# Nanobody design against a Chloroflexota NIPSNAP family protein

Target, a NIPSNAP family protein from a Chloroflexota bacterium: MIYELRIYEAAPGKMPALHARFRDHTMRIFGNHGMEVVGFWTYAHGGWSDQLVYIMRFDSMEDRAAKWAAFAADEEWREVVTESQRDGSLTTRIRSDILAATDYSPMQ

Starting nanobody, numbered sequentially along the chain: QVQLVESGGGLVQVGGSLRLSCVVSGSVFNMLEMGWYRQAPGKRREMVADIFNDGSAYYAGSVKGRFTISRDNAKKTSYLQMNNVKPEDTGVYYCRLEALDDYWGQGTQVTVSS

Predicted structure:
């Protein structure tokens, strides 16, 4: 079991559109591909106000790679990306960190 | 427009070596992850190797110890060094880039012959 921490930095003024894309489309399409989200957060303090943080769970790096590849090629997702980004990218930077649980972590 | 162009594919004998290259052209930001995937006839496209922008690399179990992925961020290029190739390594190898969006190359054929 591995976890992926992702941090999106929204483009200026695009934070509401970024939230809307996740709420209205991305979560469902993740579900269609068996992609499990642990949660979504924004910083209550610290960080930057234009950051969206989420964590995903995968069985392995191979499982992660297969699911992201299928998601990236999903025709509904390609339409969502095209429509949501007609006026430019919703994000300026994305960070991805792969985490492995310690043997004492409550979340394994 | 962003393009990924693979090169270096071809025919290689069992136990031999081959080096694939993928060059990213066009204006692209946040080249977070580059990877190599392969697809054999009748099979799903599968991950071979991934490399993040900090150089951390990950491999499918079937290629670990035989293949090495690397990237040159200044040249916007990833490389897949394939050593000790086996017949099961035959397939079309695709370069992938995750930046602000996902990009794929057109694929390059690798054929392992005895």
């Amino acid at each position: 079991m591995i976890y992926e921490l992702r941090i999106y930095e929204a483009a200026p003024g695009k934070m509401p559109a970024l939230h809307a894309r996740f709420r209205d489309h991305t979560m469902r399409i993740f579900g269609n591909h068996g992609m499990e989200v642990v949660g979504f957060w924004t910083y209550a303090h610290g960080g930057w106000s234009d950051q969206l943080v989420y964590i995903m769970r995968f069985d392995s790096m191979e499982d992660r790679a297969a699911k992201w590849a299928a998601f990236a090629a999903d025709e509904e997702w390609r339409e969502v990306v095209t429509e949501s980004q007609r006026d430019g990218s919703l994000t300026t930077r994305i960070r991805s960190d792969i985490l492995a649980a310690t043997d004492y972590s409550p979340m394994q | 427009q962003v393009q990924l162009v693979e090169s270096g594919g071809g025919l290689v004998q069992v136990g031999g070596s081959l080096r694939l290259s993928c060059v990213v052209s066009g204006s692209v930001f946040n080249m977070l992850e580059m990877g190599w995937y392969r697809q054999a006839p009748g099979k799903r496209r599968e991950m071979v190797a991934d490399i993040f922008n900090d150089g951390s690399a990950y491999y499918a179990g079937s290629v670990k110890g035989r293949f090495t992925i690397s990237r040159d961020n200044a040249k916007k290029t990833s490389y897949l060094q394939m050593n000790n190739v086996k017949p099961e390594d035959t397939g079309v190898y695709y370069c992938r880039l995750e930046a602000l969006d996902d990009y794929w190359g057109q694929g390059t054929q690798v054929t392992v012959s005895s």

All structures and outcomes here are computed predictions, and none has been tested experimentally.

Mutant 1. E98W replaces a CDR3 glutamate that forms a salt bridge with target R6. Predicted affinity is far lower than for the starting design, which remains the incumbent. No reliable pose emerges. With the neighboring residues as they are, the bulky indole apparently cannot make up for the lost charge pair.

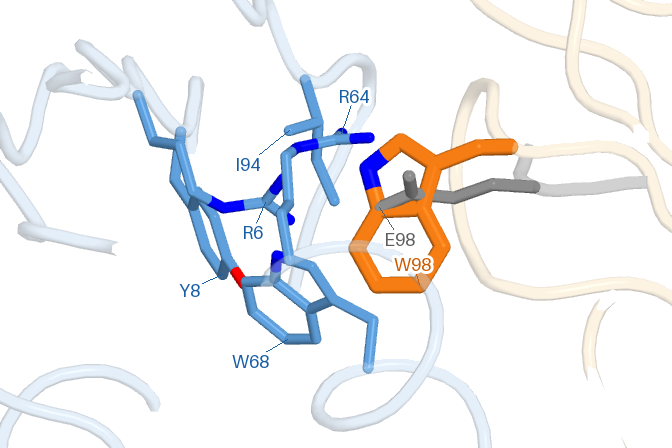
E98W near target R6, R64 and W68, with the old side chain gray, the new one orange and target residues blue. These views use one predicted model apiece and draw its polar contacts as dashes; a bond that most other predictions lack is treated as absent in the text.

Mutant 2. L100I alters a CDR3 leucine resting against target T91, T92 and R93. The swap is computed to be unfavorable. Isoleucine touches only T92, and although binder F52 picks up target R64, binder Y37 loses target A65. Branching closer to the backbone probably shortens the side chain's reach along the target strand.

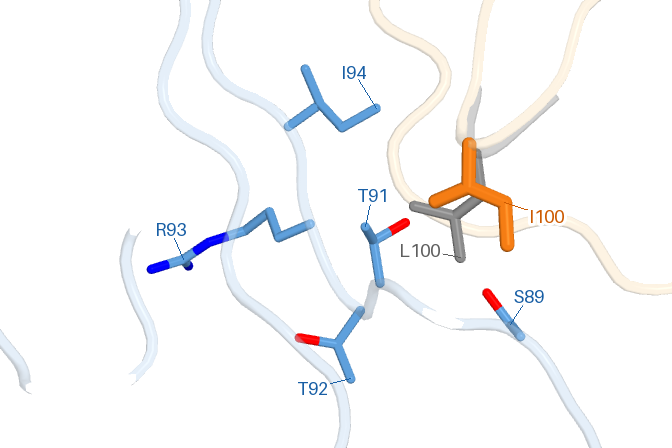
L100I beside target T91, T92 and R93.

Mutant 3. L100M puts methionine in place of the same leucine, against target T91 to R93. This is expected to be a much weaker binder, and its placement is uncertain. Hydrophobicity alone seems insufficient, as a flexible, unbranched chain may fill the site less well.

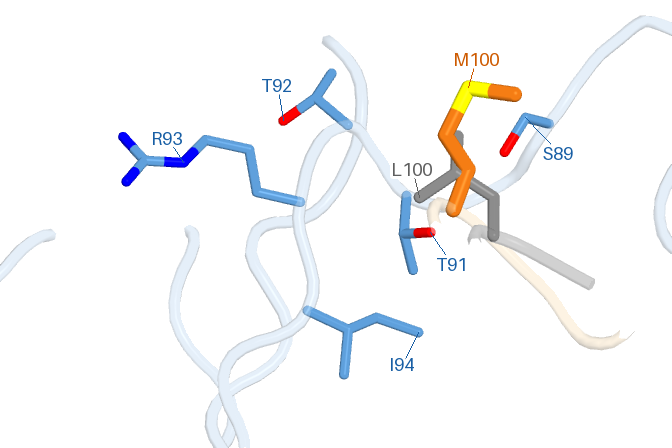
L100M with target T91 to I94.

Mutant 4. D50V changes a CDR2 aspartate that only grazes target R64 and A65. The swap is predicted to be beneficial and becomes the incumbent. Valine brushes target M61, binder M47 gains contact with target E62, and binder L32 leaves target S96. The gain may come from removing a poorly paired charge that is costly to bury against the target helix.

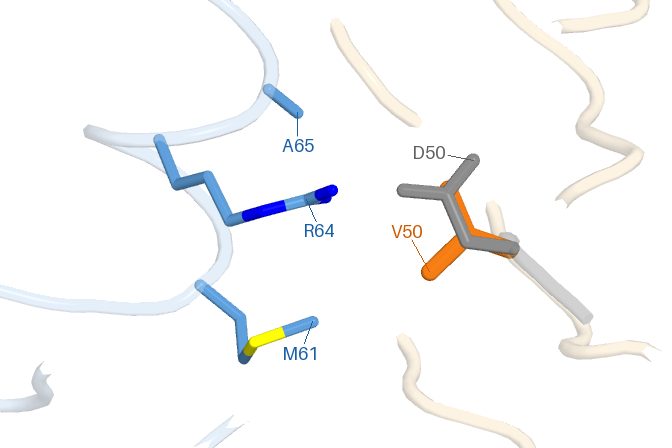
D50V facing target M61, R64 and A65.

Mutant 5. N30D/Y58E/L100S changes three contact residues. In CDR1, N30 lies against target R93 and I94 and hydrogen-bonds to the I94 backbone. In CDR2, Y58 touches target M61, while L100 now covers target T92 to I94. Predicted affinity is much lower, with no dependable pose. Two hydrophobic contacts and a hydrogen bond are disturbed together, so their separate costs are unknown.

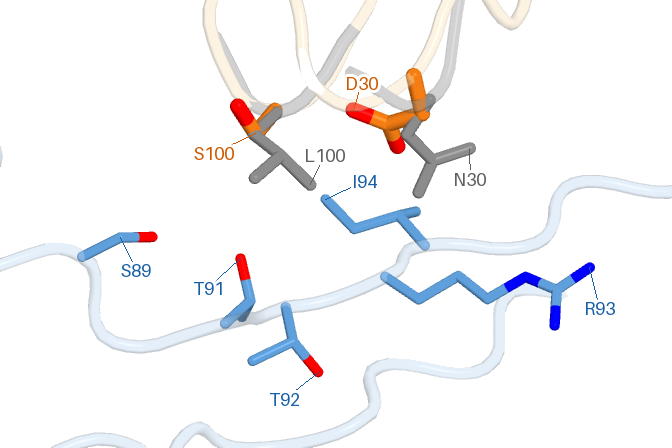
N30D and L100S overlaid on the incumbent's pose, near target T91 to I94.

Mutant 6. E33I/D101A/D102N removes three acids: E33 in CDR1 pairs with target R64, and in CDR3, D101 pairs with target R78 and D102 touches target A72. The set is computed to be highly unfavorable and yields no convincing complex. Losing two salt bridges is a plausible cause.

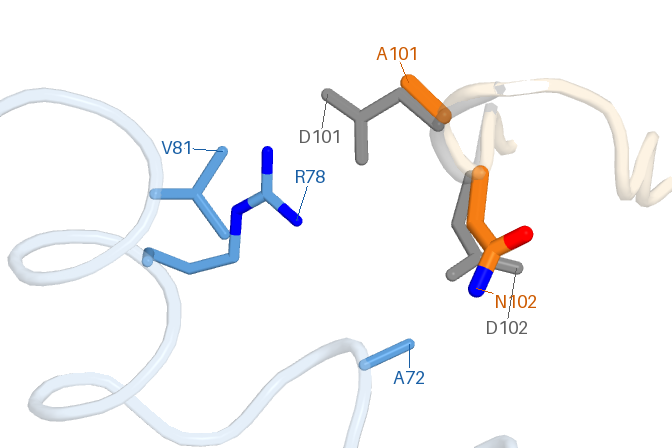
D101A and D102N overlaid on the incumbent's pose, with target A72, R78 and V81.

Mutant 7. L32Y enlarges a CDR1 leucine that now touches target I94. The mutant is expected to be a far weaker binder. It has no well-defined pose to explain why, though the ring may be hard to accommodate in the loop as it stands.

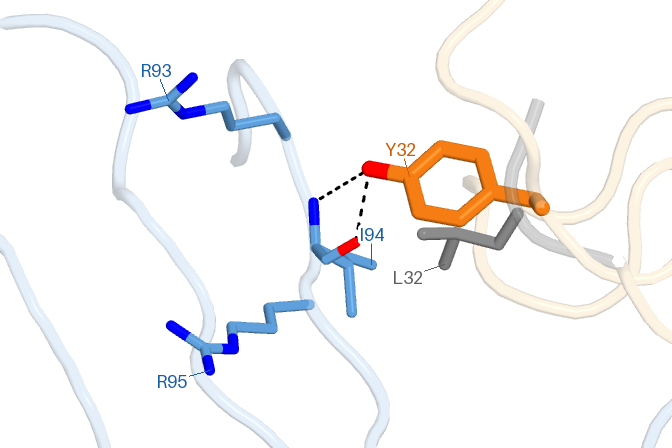
L32Y next to target R93, I94 and R95.

Mutant 8. Y58E, this time alone, replaces the tyrosine lying on target M61. It is predicted to be strongly deleterious, and the binding mode is unresolved. A carboxylate is likely a poor partner for methionine compared with an aromatic face. This swap could by itself account for mutant 5.

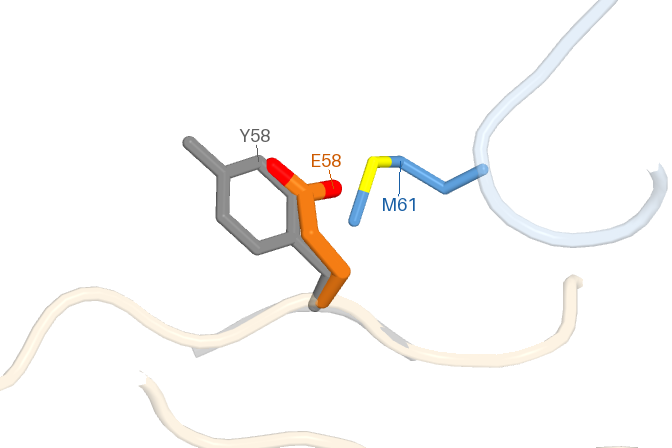
Y58E overlaid on the incumbent's pose, beside target M61.

Mutant 9. F29S shrinks a CDR1 phenylalanine that has no consistent contact with the target. Predicted affinity is higher, and D50V/F29S is the new incumbent. Serine has no lasting contact either, so the interface offers no direct explanation. A change in how CDR1 settles is one possibility.

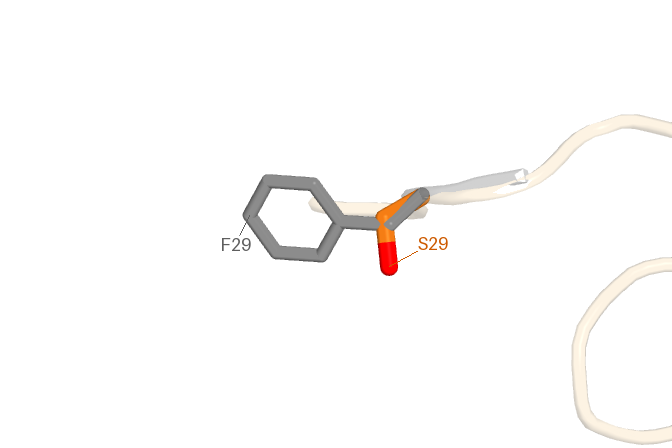
F29S, with no target residue close enough to be drawn.

Mutant 10. L32R/E33Q/F52Y alters L32 on target I94, E33 paired with target R64, and the CDR2 residue F52, now against target M61, R64 and I98. The combination is computed to be very unfavorable, without a trustworthy pose. It removes a salt bridge, adds positive charge near target arginines and brings a hydroxyl to a largely hydrophobic site, any of which could contribute.

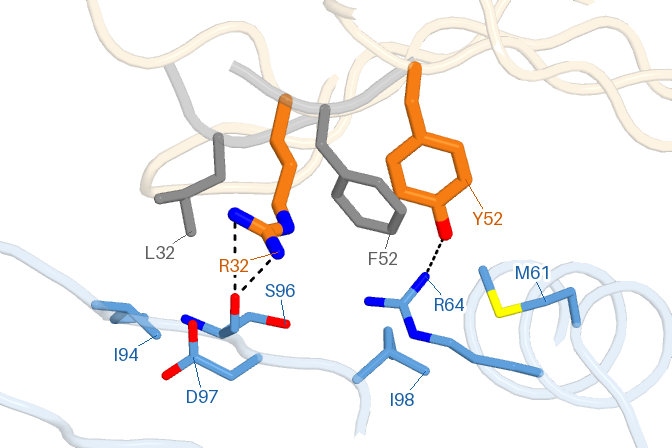
L32R and F52Y among target M61, R64, I94 and I98.

Mutant 11. L32Y returns, now with S29 present, again replacing the leucine on target I94. The result is expected to be a weaker binder, though the drop is smaller than in mutant 7. Tyrosine hydrogen-bonds to target R6 and lies against I94 and S96. Binder R96 gains target A69, while F52 loses target R64. The added contacts bring no net gain, perhaps because Y32 and binder E98 compete for R6.

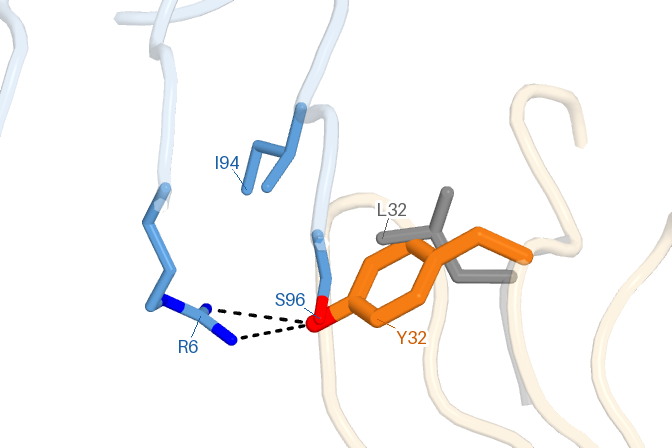
L32Y with target R6, I94 and S96.

Mutant 12. N30T/E33L/E98L replaces the asparagine bonded to the target I94 backbone and the glutamates paired with target R64 and R6. Predicted affinity is far lower, and the nanobody cannot be placed reliably. Three polar interactions are at stake, and the two leucines probably leave both arginines without a partner.

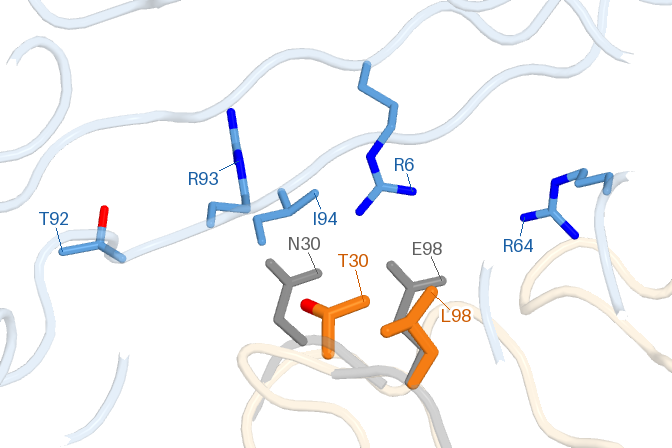
N30T and E98L overlaid on the incumbent's pose, near target R6, R64, R93 and I94.

Mutant 13. N30E/L32M/L100T changes three residues along the target strand: N30 on R93 and I94, L32 on I94, and L100 on T92 to I94. The set is predicted to be strongly deleterious. E30 forms a salt bridge with target R93, M32 touches target I94 and R95, and T100 touches target T92 and makes a backbone hydrogen bond to T91. These apparently do not repay the loss of the hydrogen bond to I94, the leucine's wider coverage, the F52 contact with target R64 and the D101 salt bridge to target R78.

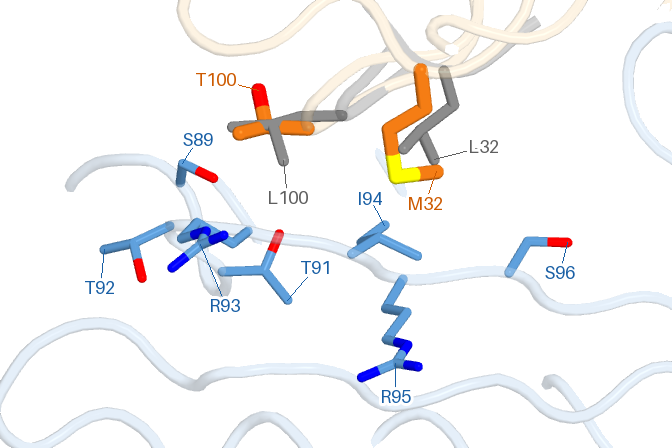
L32M and L100T along target T91 to S96.

Mutant 14. L32Y/R96N/E98W replaces L32 on target I94, the CDR3 arginine R96 that skims target W68, and E98 paired with target R6. This is expected to be a much stronger binder, and it becomes the incumbent. Y32 hydrogen-bonds to target R6 and touches I94 and S96, W98 lies on target W68, A69 and A72, and N96 makes no persistent contact. Binder D102 gains a salt bridge to target R78, while F52 loses target R64. L32Y and E98W were each computed to be unfavorable alone, so the swaps seem to cooperate. Tyrosine may take over R6 from the glutamate, and the shorter N96 may leave room for tryptophan on the helix. R96N is never tested separately.

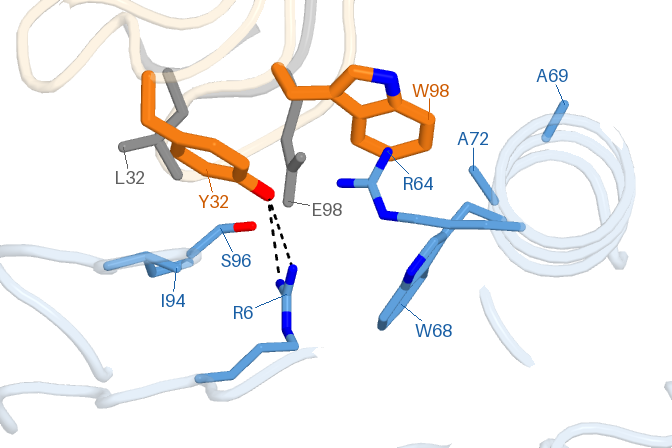
L32Y and E98W with target R6, W68, A69, A72, I94 and S96.

Mutant 15. D101S replaces the aspartate paired with target R78. The swap is computed to be highly unfavorable and leaves the pose in doubt. Serine is polar but uncharged, and binder D102 apparently cannot hold R78 well enough alone.

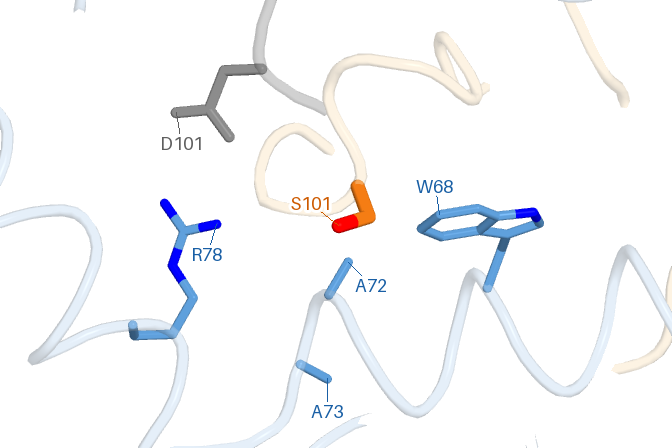
D101S overlaid on the incumbent's pose, near target A72, A73 and R78.

Mutant 16. D101I puts a hydrophobic residue in place of the same partner of target R78. Predicted affinity is again much lower. Isoleucine only brushes target W77, R78 and V81, the nanobody shifts, and N30 loses its contacts with target R93 and I94, including the hydrogen bond. Together with D101S, this suggests that the salt bridge anchors the whole pose.

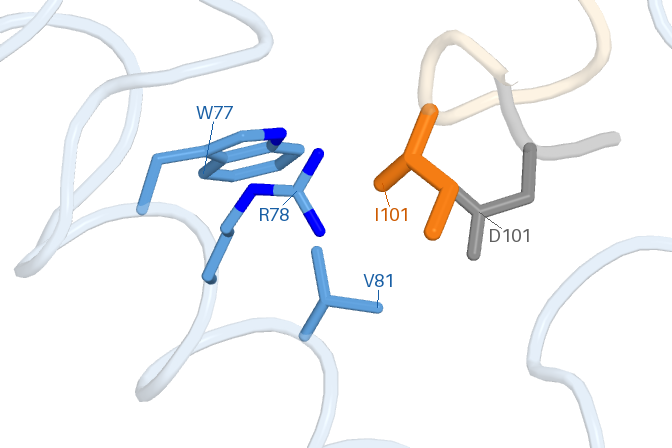
D101I beside target W77, R78 and V81.

Mutant 17. F52Y adds a hydroxyl to the ring lying against target M61 and I98. It is predicted to be strongly deleterious, and no clear pose results. The hydroxyl may be crowded or buried without a partner, which could also have contributed to mutant 10.

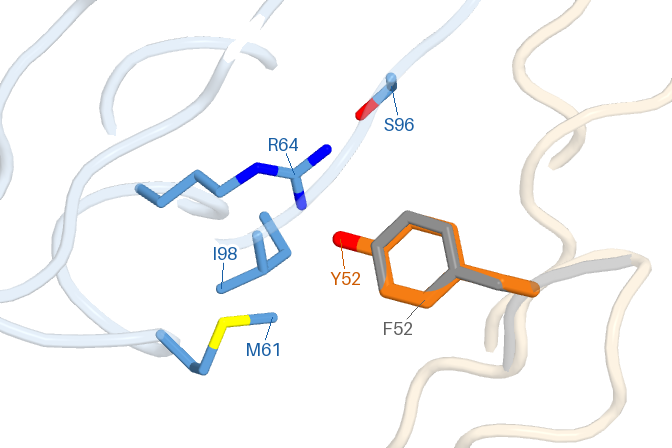
F52Y overlaid on the incumbent's pose, with target M61, R64 and I98.

The best design overall is mutant 14, carrying F29S/L32Y/D50V/R96N/E98W. Its interface is modelled with confidence, and it is expected to be a far stronger binder than the starting nanobody.

Final sequence: QVQLVESGGGLVQVGGSLRLSCVVSGSVSNMYEMGWYRQAPGKRREMVAVIFNDGSAYYAGSVKGRFTISRDNAKKTSYLQMNNVKPEDTGVYYCNLWALDDYWGQGTQVTVSS

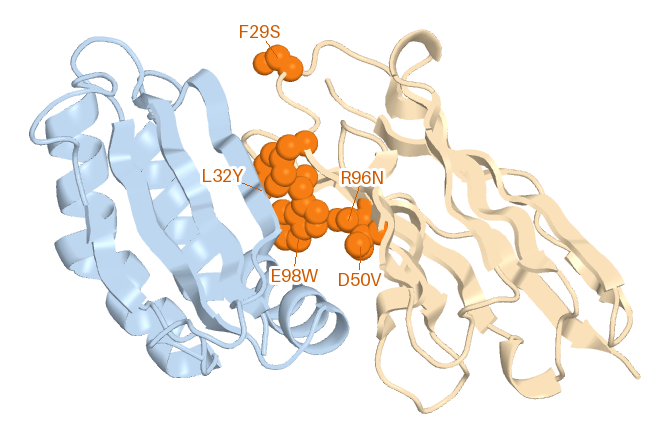
The final complex, with the target pale blue, the binder pale orange and side chains that differ from the start as orange spheres.

The predictions favor a binder that gives this target's arginines partners while covering its helical face and nearby strand. Target R78 calls for an acid at binder position 101, supported by D102. Target R64 pairs with binder E33, although that residue is only varied in combination. Target R6 accepts either a salt bridge from E98 or a hydrogen bond from Y32. The latter is favored only alongside N96 and W98, with the tryptophan covering target W68, A69 and A72.

On the target strand from T92 to I94, the predictions prefer leucine at binder position 100, and the best design retains the N30 hydrogen bond to the backbone. Around target M61, they favor phenylalanine at binder position 52, tyrosine at 58 and valine over aspartate at 50. Framework residues Y37, M47, G61 and W104, never varied, complete the contact with the target helix. Serine at binder position 29 is preferred without a steady contact.

The predictions argue against a neutral residue at binder position 101, isoleucine or methionine at 100, a hydroxyl on the ring at 52, an acid at 58, and either L32Y or E98W on its own.